Designing a minibinder against Defensin-like protein 1

The target was Defensin-like protein 1 from Nicotiana paniculata.

Target sequence: KSTCKAESNTFPGLCITKPPCRKACLSEKFTDGKCSKILRRCICYKPCVFDGKMIQTGAENLAEEAETLAAALLEEEMMDN

Starting binder: SEEEVRRNAAIALSILERHYRIAEKYGVDPRIIRIVRAIIRLVKSLDIDDENDVEDIRIVIRFLARAIREKIASQ

Predicted complex (target, then binder):
């Protein structure tokens, strides 16, 4: 069982309150939506009982890339000391 | 689980703070530094128990890492 969620493709701007985000998520065939607290992203949710081709993210690659850069920069900083 | 999310949030915050110190050292755009500092303060004030909020922190890390890379490449 995997979470069936995706960031809204149609919601404009910052997600401040739930109703507009939920409305956008319903139009994208999700069942609910809510705002994230830090970056104010509109996140859409639906039950994962169906084949979930709706969950396709490359977030793991970007996070690993960021950690690789941090490690390289830290090694350079240690050498400069 | 809620404990796992809290642990991941702590790890993400630690990584973000490390990137912030590196960004300051390399002289990344002061406006970016101010925004990231404010975000770190906000994250510390929140009780993060939602995976979406952990992902928010990770997005900030990626943004700041990109800014650091661009600064270094311009030197």
């Amino acid at each position: 069982k995997s979470t069936c969620k995706a960031e809204s493709n149609t919601f404009p701007g910052l997600c401040i309150t739930k109703p507009p985000c939920r409305k956008a998520c319903l139009s994208e065939k999700f069942t609910d939506g809510k705002c994230s607290k830090i970056l104010r992203r509109c996140i859409c949710y639906k039950p994962c009982v169906f084949d979930g081709k709706m969950i396709q993210t490359g977030a793991e690659n970007l996070a690993e890339e960021a950690e690789t850069l941090a490690a390289a920069l830290l090694e350079e900083e240690m050498m400069d000391n | 689980s809620e404990e796992e999310v809290r642990r991941n949030a702590a790890i993400a915050l630690s990584i973000l703070e490390r990137h912030y110190r590196i960004a300051e050292k390399y002289g990344v755009d002061p406006r970016i530094i101010r925004i990231v500092r404010a975000i770190i303060r906000l994250v510390k004030s929140l009780d993060i128990d939602d995976e979406n909020d952990v992902e928010d922190i990770r997005i900030v890390i990626r943004f700041l890492a990109r800014a650091i890379r661009e600064k270094i490449a311009s030197q």

All structures and outcomes here were predicted by computer, and none was tested in the lab.

1. The first step changed the binder from Y to F at position 20, K to R at 25, A to S at 38 and V to A at 43. Binder K25 had formed a salt bridge with target E77, V43 had rested against target I38, and the other two had no lasting contacts. The variant ranked about level with the start and was dropped. In a shifted pose, R25 paired with target E76, while the smaller A43 only grazed target I38.

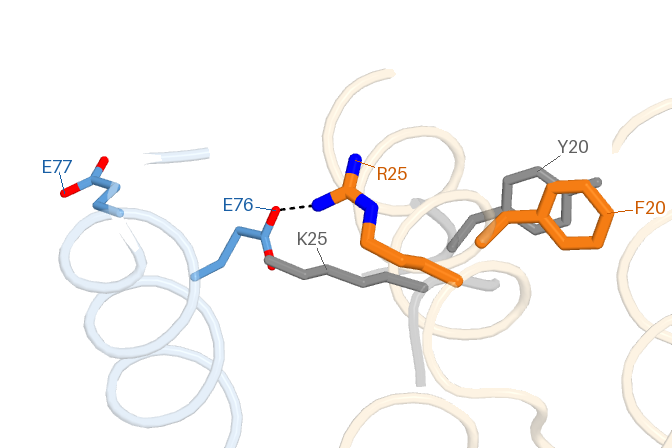
K to R at position 25 and Y to F at 20, with old side chains gray, new ones orange, and target E76 and E77 blue. Each close-up shows one of several predicted models, with close polar atoms joined by dashes; the description keeps to bonds found in a majority of the models.

2. Next came D to F at position 56 and R to Q at 69. Binder D56 had hydrogen-bonded to target S36 and the backbone of I38 and L39, and paired with target R41. Binder R69 had contacted target E65 and L69. Predicted binding weakened sharply, and the binder could not be placed reliably. Phenylalanine cannot supply aspartate's polar bonds, a likely cause, though the two changes were not separated.

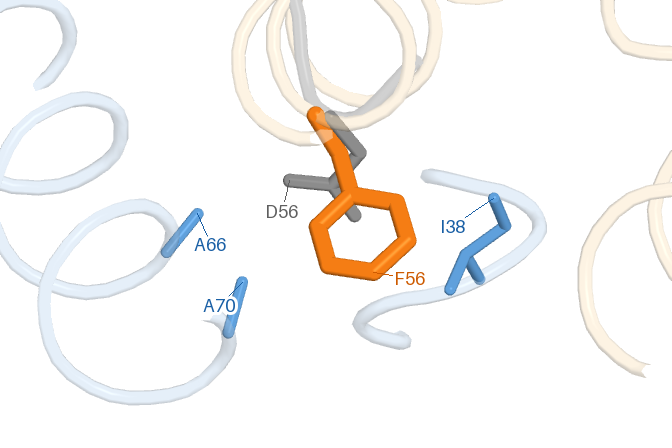
D to F at position 56, the old binder overlaid on the new pose, with target I38, A66 and A70.

3. This step combined I to F at position 22, I to V at 61, R to V at 66 and I to Y at 72. Binder I22 had touched target L73 and L74, and I72 target L73; R66 had grazed target L62, and I61 had no regular partner. The ranking hardly moved, so the start stayed. F22 also reached target E77, V66 met target L62, and Y72 remained on target L73, suggesting room for aromatic rings but little reward.

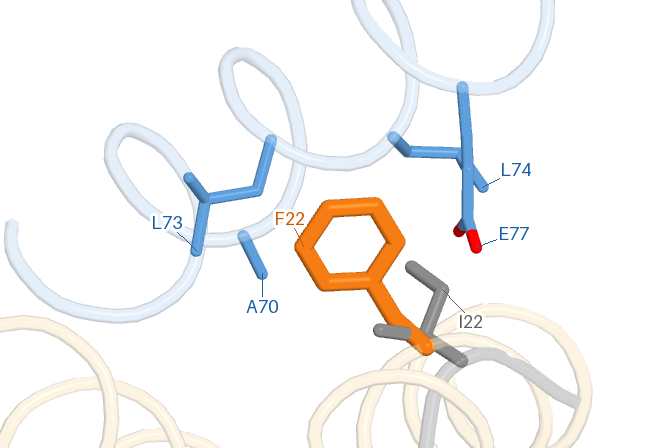
I to F at position 22, with target A70, L73, L74 and E77.

4. The binder's third helix received N to R at position 52 and I to Y at 59. N52 had hydrogen-bonded to target K5 and Y45, made a backbone bond with R41 and touched I43; binder I59 had lain against target L39 and R41. This design ranked worse. The pose moved, and R52 kept the Y45 bond but sat near target K34, where like charges probably repelled. Y59 touched only target L39 and may have shared the blame.

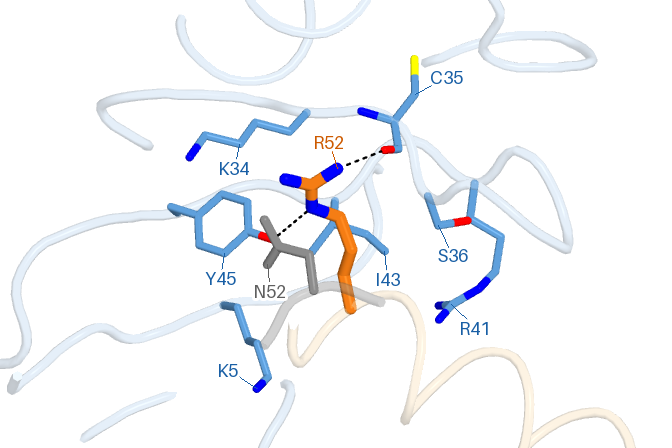
N to R at position 52, with target K5, K34, C35, S36 and Y45.

5. A single change, I to A at position 35, trimmed a residue in the binder's second helix that had no persistent target contact. Predicted binding was essentially unchanged, and the start was retained. A35 also stayed clear of the target, so its size apparently mattered little, although some contacts rearranged elsewhere.

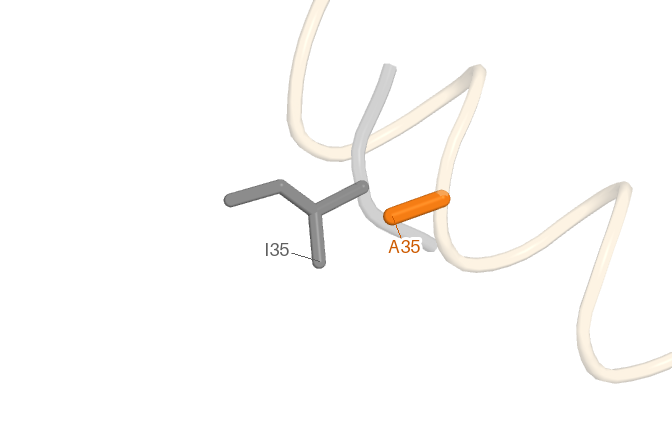
I to A at position 35, with no target residue near enough to draw.

6. K to H at position 25 was paired with I to E at 48. Binder K25 had bridged to target E77, and I48, in a loop, had brushed target I38. The pair was predicted to weaken binding. Neither new residue held a contact, and the shifted binder lost the links from its V43 to target I38 and its D50 to target K34. Since replacing K25 had been tolerated in step 1, a charge beside hydrophobic I38 was a plausible but unproven cause.

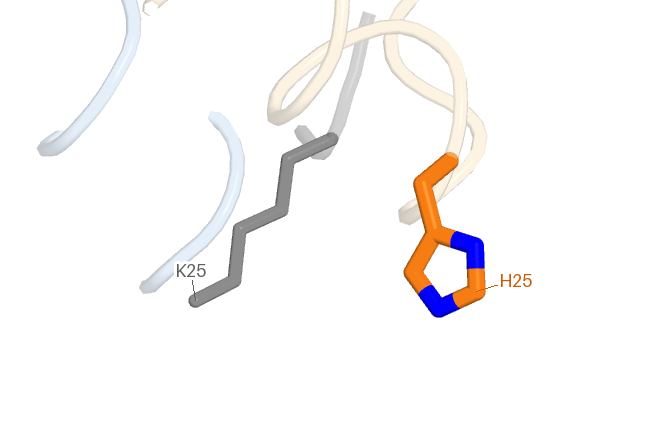
K to H at position 25, the old binder overlaid on the new pose, with no target residue in drawing range.

7. The changes here were Y to K at position 26, N to F at 52, E to W at 55 and I to M at 61. Only N52 had been well engaged, with target K5, R41, I43 and Y45, while E55 had skimmed target R41. The result ranked far worse and had no trustworthy pose. Two large rings may have suited this polar, positively charged patch poorly, but no change was isolated.

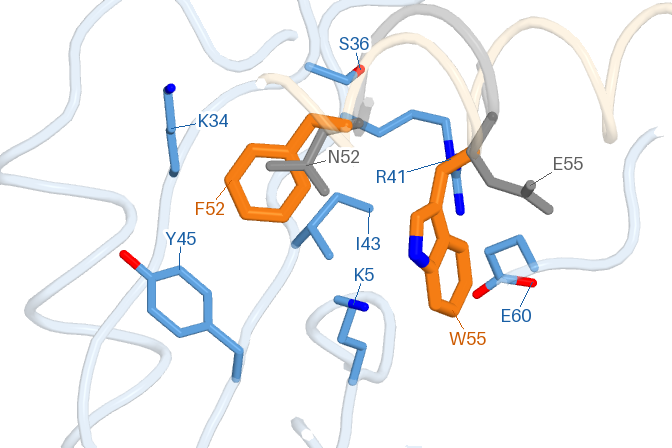
N to F at position 52 and E to W at 55, with target K5, K34, R41, I43 and Y45.

8. K to Q at position 25 came with A to L at 65; the old residues had contacted target E77 and A66, respectively. The variant ranked much like the start and was not kept. Q25 had no stable partner, while L65 reached target A70 and L73. Binder R18 gained a salt bridge with target E77, perhaps standing in for the lysine.

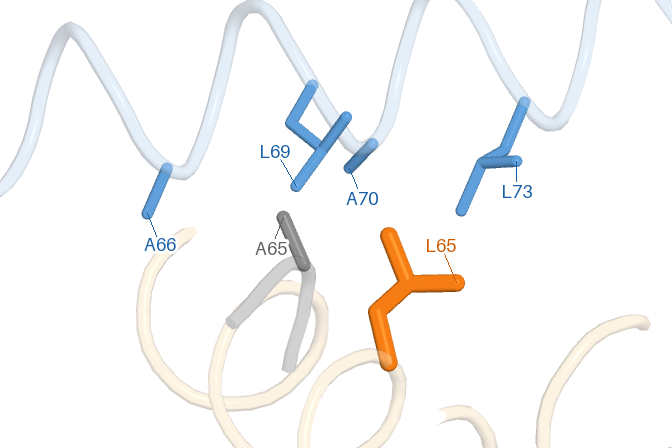
A to L at position 65, with target A66, L69, A70 and L73.

9. This step made D to W at position 56 and R to F at 62. Binder D56 had bonded to target S36, I38, L39 and R41, and R62 had leaned on target A63. A large weakening of binding was predicted, with no dependable placement of the binder. As in step 2, replacing a small carboxylate with a bulky ring was the natural suspect, though a second change again clouded the reading.

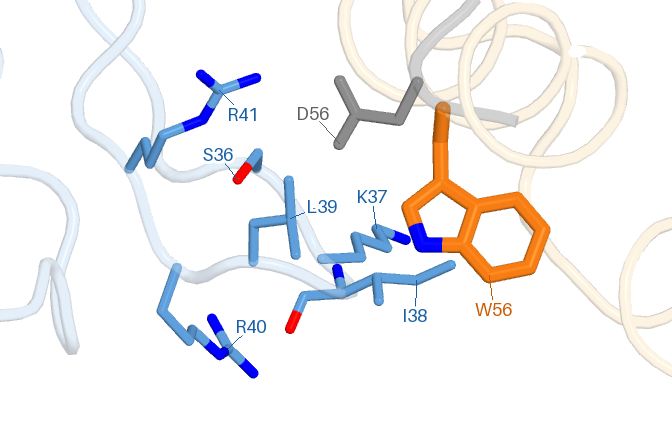
D to W at position 56, with target S36 through R41.

10. D to N at position 53 removed the charge from a binder residue that had held target K37 by a salt bridge and a hydrogen bond to its backbone. It made no real difference to the ranking, and aspartate stayed. N53 lay against target I38 in an altered pose, where new contacts from binder V5 and N8 to target A59 and E60 may have offset the loss.

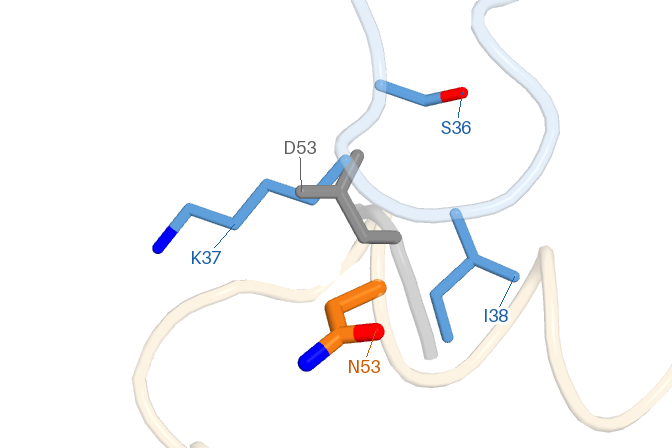
D to N at position 53, with target S36, K37 and I38.

11. D to E at position 56 lengthened the acid that had bonded to target S36, I38, L39 and R41, and A to M at 65 enlarged a residue that had touched target A66. Together they ranked worse. E56 kept the aspartate's bonds, but the binder moved, M65 found no steady partner, and the first helix lost contacts with target A70, L74 and E77. The longer acid may have displaced the binder, or the methionine may have fitted poorly.

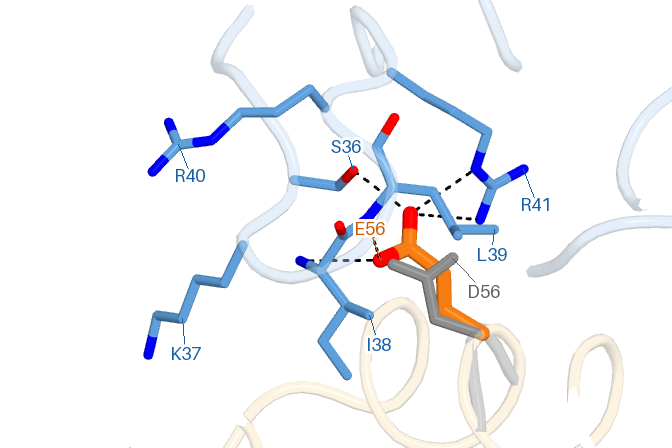
D to E at position 56, the old binder overlaid on the new pose, with target S36 through R41.

12. Four changes came together: H to M at position 19, D to Q at 53, R to V at 62 and R to D at 69. Their target partners had been A70, K37, A63, and E65 with L69, respectively. Binding was predicted to be much weaker, and the pose was too uncertain to read. Reversing the charge opposite target E65 while removing the acid opposite target K37 could have been responsible.

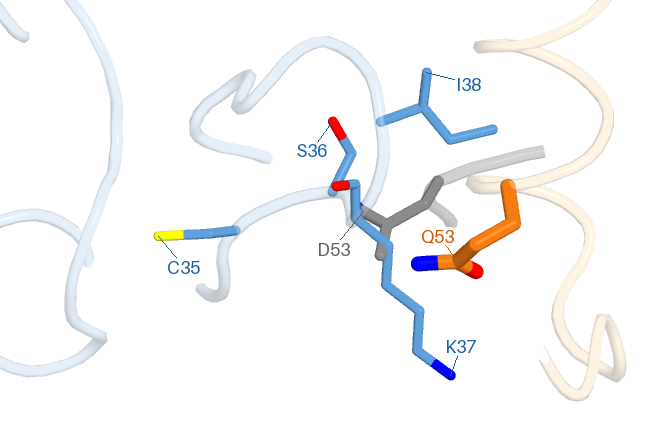
D to Q at position 53, with target C35 through I38.

13. H to K at position 19 accompanied N to D at 52. Binder H19 had touched target A70, and N52 had contacted target K5, R41, I43 and Y45. The pair ranked slightly better and became the best design so far. In the shifted pose, D52 lost the Y45 bond but formed a salt bridge with target K5, while K19 had no lasting contact. The new charge pair may have helped, though neither change could be credited alone.

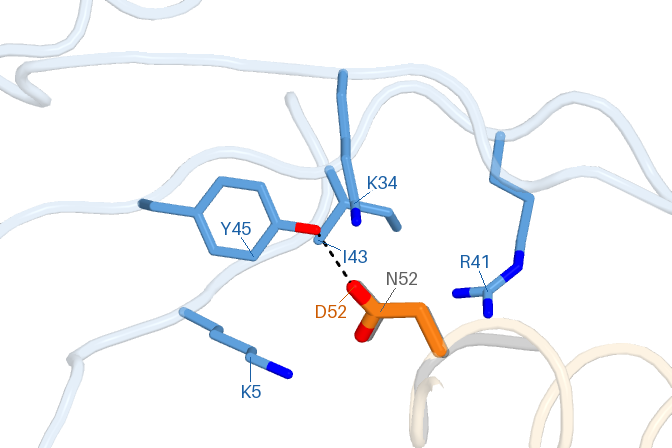
N to D at position 52, the old binder overlaid on the new pose, with target K5, R41, I43 and Y45.

14. That design then received D to Y at position 53 and R to Q at 69. Binder D53 had held target K37, whereas R69 no longer had a regular partner. The ranking fell steeply, and no credible pose emerged. With asparagine tolerated at 53 and both glutamine and tyrosine appearing in poor variants, size may have mattered more than charge. Both of those variants also replaced binder R69, however.

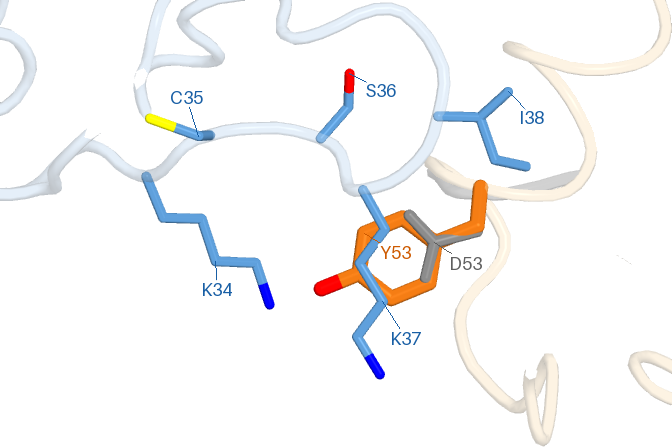
D to Y at position 53, the old binder overlaid on the new pose, with target K34 through I38.

15. This step made N to E at position 8, D to E at 50, E to D at 55 and I to M at 59. N8 had been unengaged, D50 had paired with target K34, E55 had grazed target R41, and I59 had touched target L39 and R41. Predicted binding held about level, and the changes were dropped. With the pose shifted, E50 bridged target K34 and K37, D55 bridged target K5, and M59 added target E65 and A66. The extra contacts did not explain the flat result.

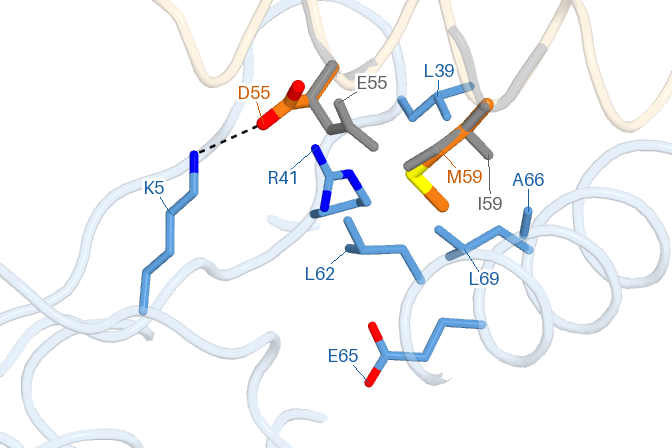
I to M at position 59 and E to D at 55, the old binder overlaid on the new pose, with target K5, L39, R41, E65 and A66.

16. D to N at position 52 restored the original residue, replacing the acid that had paired with target K5. The design ranked about the same, so D52 stayed. N52 kept the contacts with target R41 and I43, and a shift brought binder R18 to target E77 and binder K19 to target L73. The salt bridge from position 52 therefore looked dispensable.

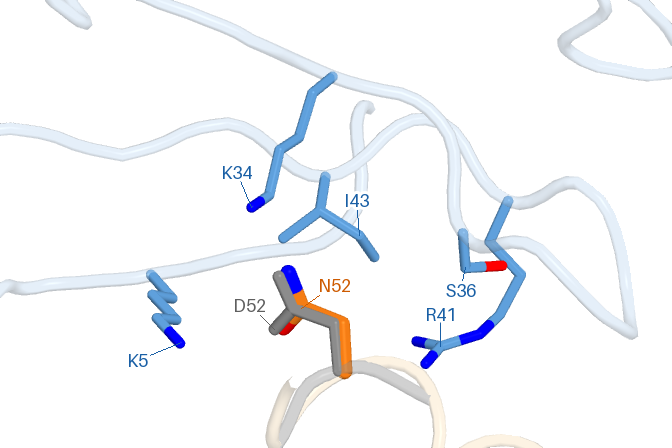
D to N at position 52, the old binder overlaid on the new pose, with target K5, R41 and I43.

17. D to N at position 52 was then combined with V to T at 5, A to P at 10 and I to A at 35. Only D52 had consistently touched the target, at K5, R41 and I43. This combination was predicted to strengthen binding, and all four changes were carried forward. The binder repositioned, with N52 hydrogen-bonding to target K5 and Y45, E51 pairing with target K5, and L46 meeting target I38. The changes at 35 and 52 had each been neutral alone, so the gain perhaps came from the first helix or from the combination.

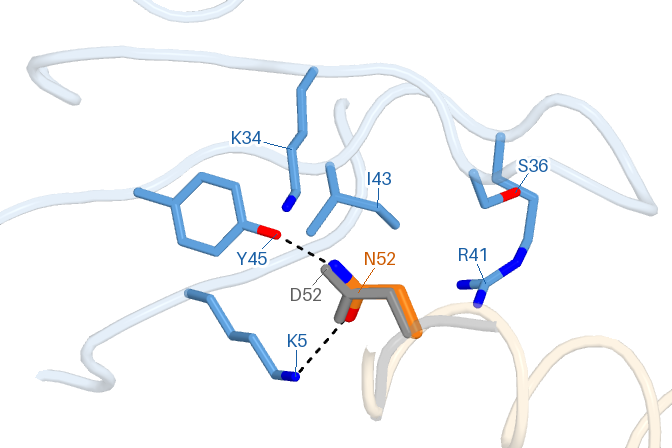
D to N at position 52, the old binder overlaid on the new pose, with target K5, R41, I43 and Y45.

18. Next were T to V at position 5, P to K at 10, K to H at 19 and A to G at 38. Of these, only K19 had a steady partner, a salt bridge to target D80. The variant roughly tied with the best design so far and was set aside. In a new pose, H19 bonded to the backbone of target A72, and binder I22 gained target E76 and M79, possibly balancing contacts lost by binder L46 and E51.

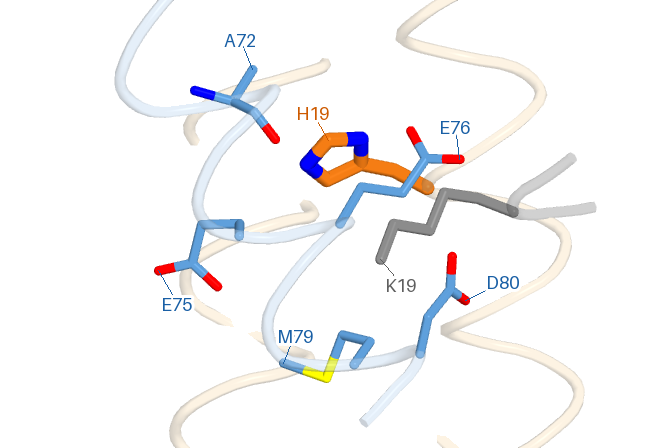
K to H at position 19, with target A72, E75, E76, M79 and D80.

19. A to G at position 38 was tried alone, at a site in the binder's second helix with no sustained target contact. It ranked slightly better and was kept. G38 did not engage the target either, so the contacts offered no explanation for the small gain.

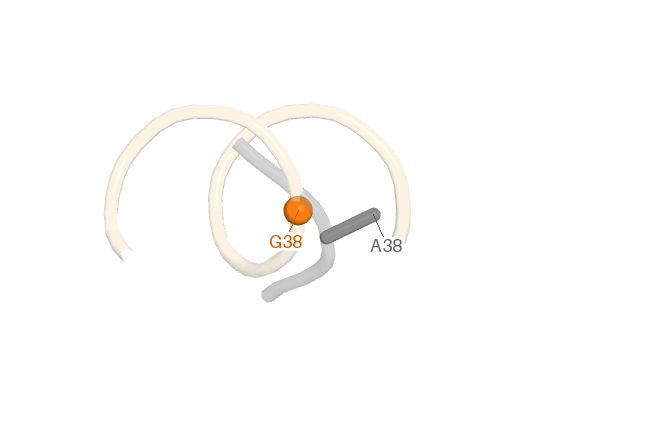
A to G at position 38, with no target residue near enough to draw.

The design from step 19 was the best overall. It ranked far better than the start, with moderate confidence in its predicted interface. It carried V to T at position 5, A to P at 10, H to K at 19, I to A at 35 and A to G at 38, while position 52 had returned to asparagine.

Final binder: SEEETRRNAPIALSILERKYRIAEKYGVDPRIIRAVRGIIRLVKSLDIDDENDVEDIRIVIRFLARAIREKIASQ

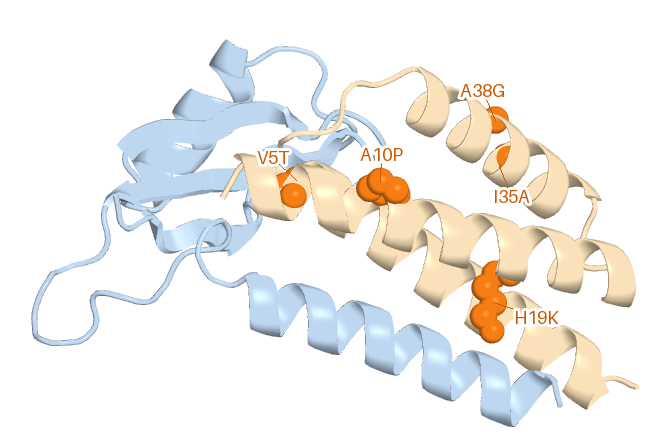
The final complex, with the target pale blue, the binder pale orange, and side chains that differ from the start as orange spheres.

The predictions favored a binder built around the target's S36 to R41 stretch. Aspartate at binder position 56 bonded to the loop backbone and to target S36 and R41, and every variant replacing it ranked lower, though always alongside another change. Hydrophobic binder residues L42, V43, L46, I57, I59 and V60 covered target I38 and L39. Short polar side chains, aspartate or asparagine, suited binder positions 52 and 53, and acids at 50 and 51 complemented target K34 and K5.

Contacts with the target's helix were more changeable and called for a mix of hydrophobic and basic side chains. In the final model, binder I15 lay against target L73, binder K19 against target E76, and binder R18 and R69 paired with target E77 and E75.

The predictions disfavored variants with long or aromatic side chains at binder positions 52, 53 or 56, or with an acid at 48. Replacing binder R62 or R69 also deserved caution, since those changes appeared only in variants that ranked far worse, although each of these altered position 53 or 56 too.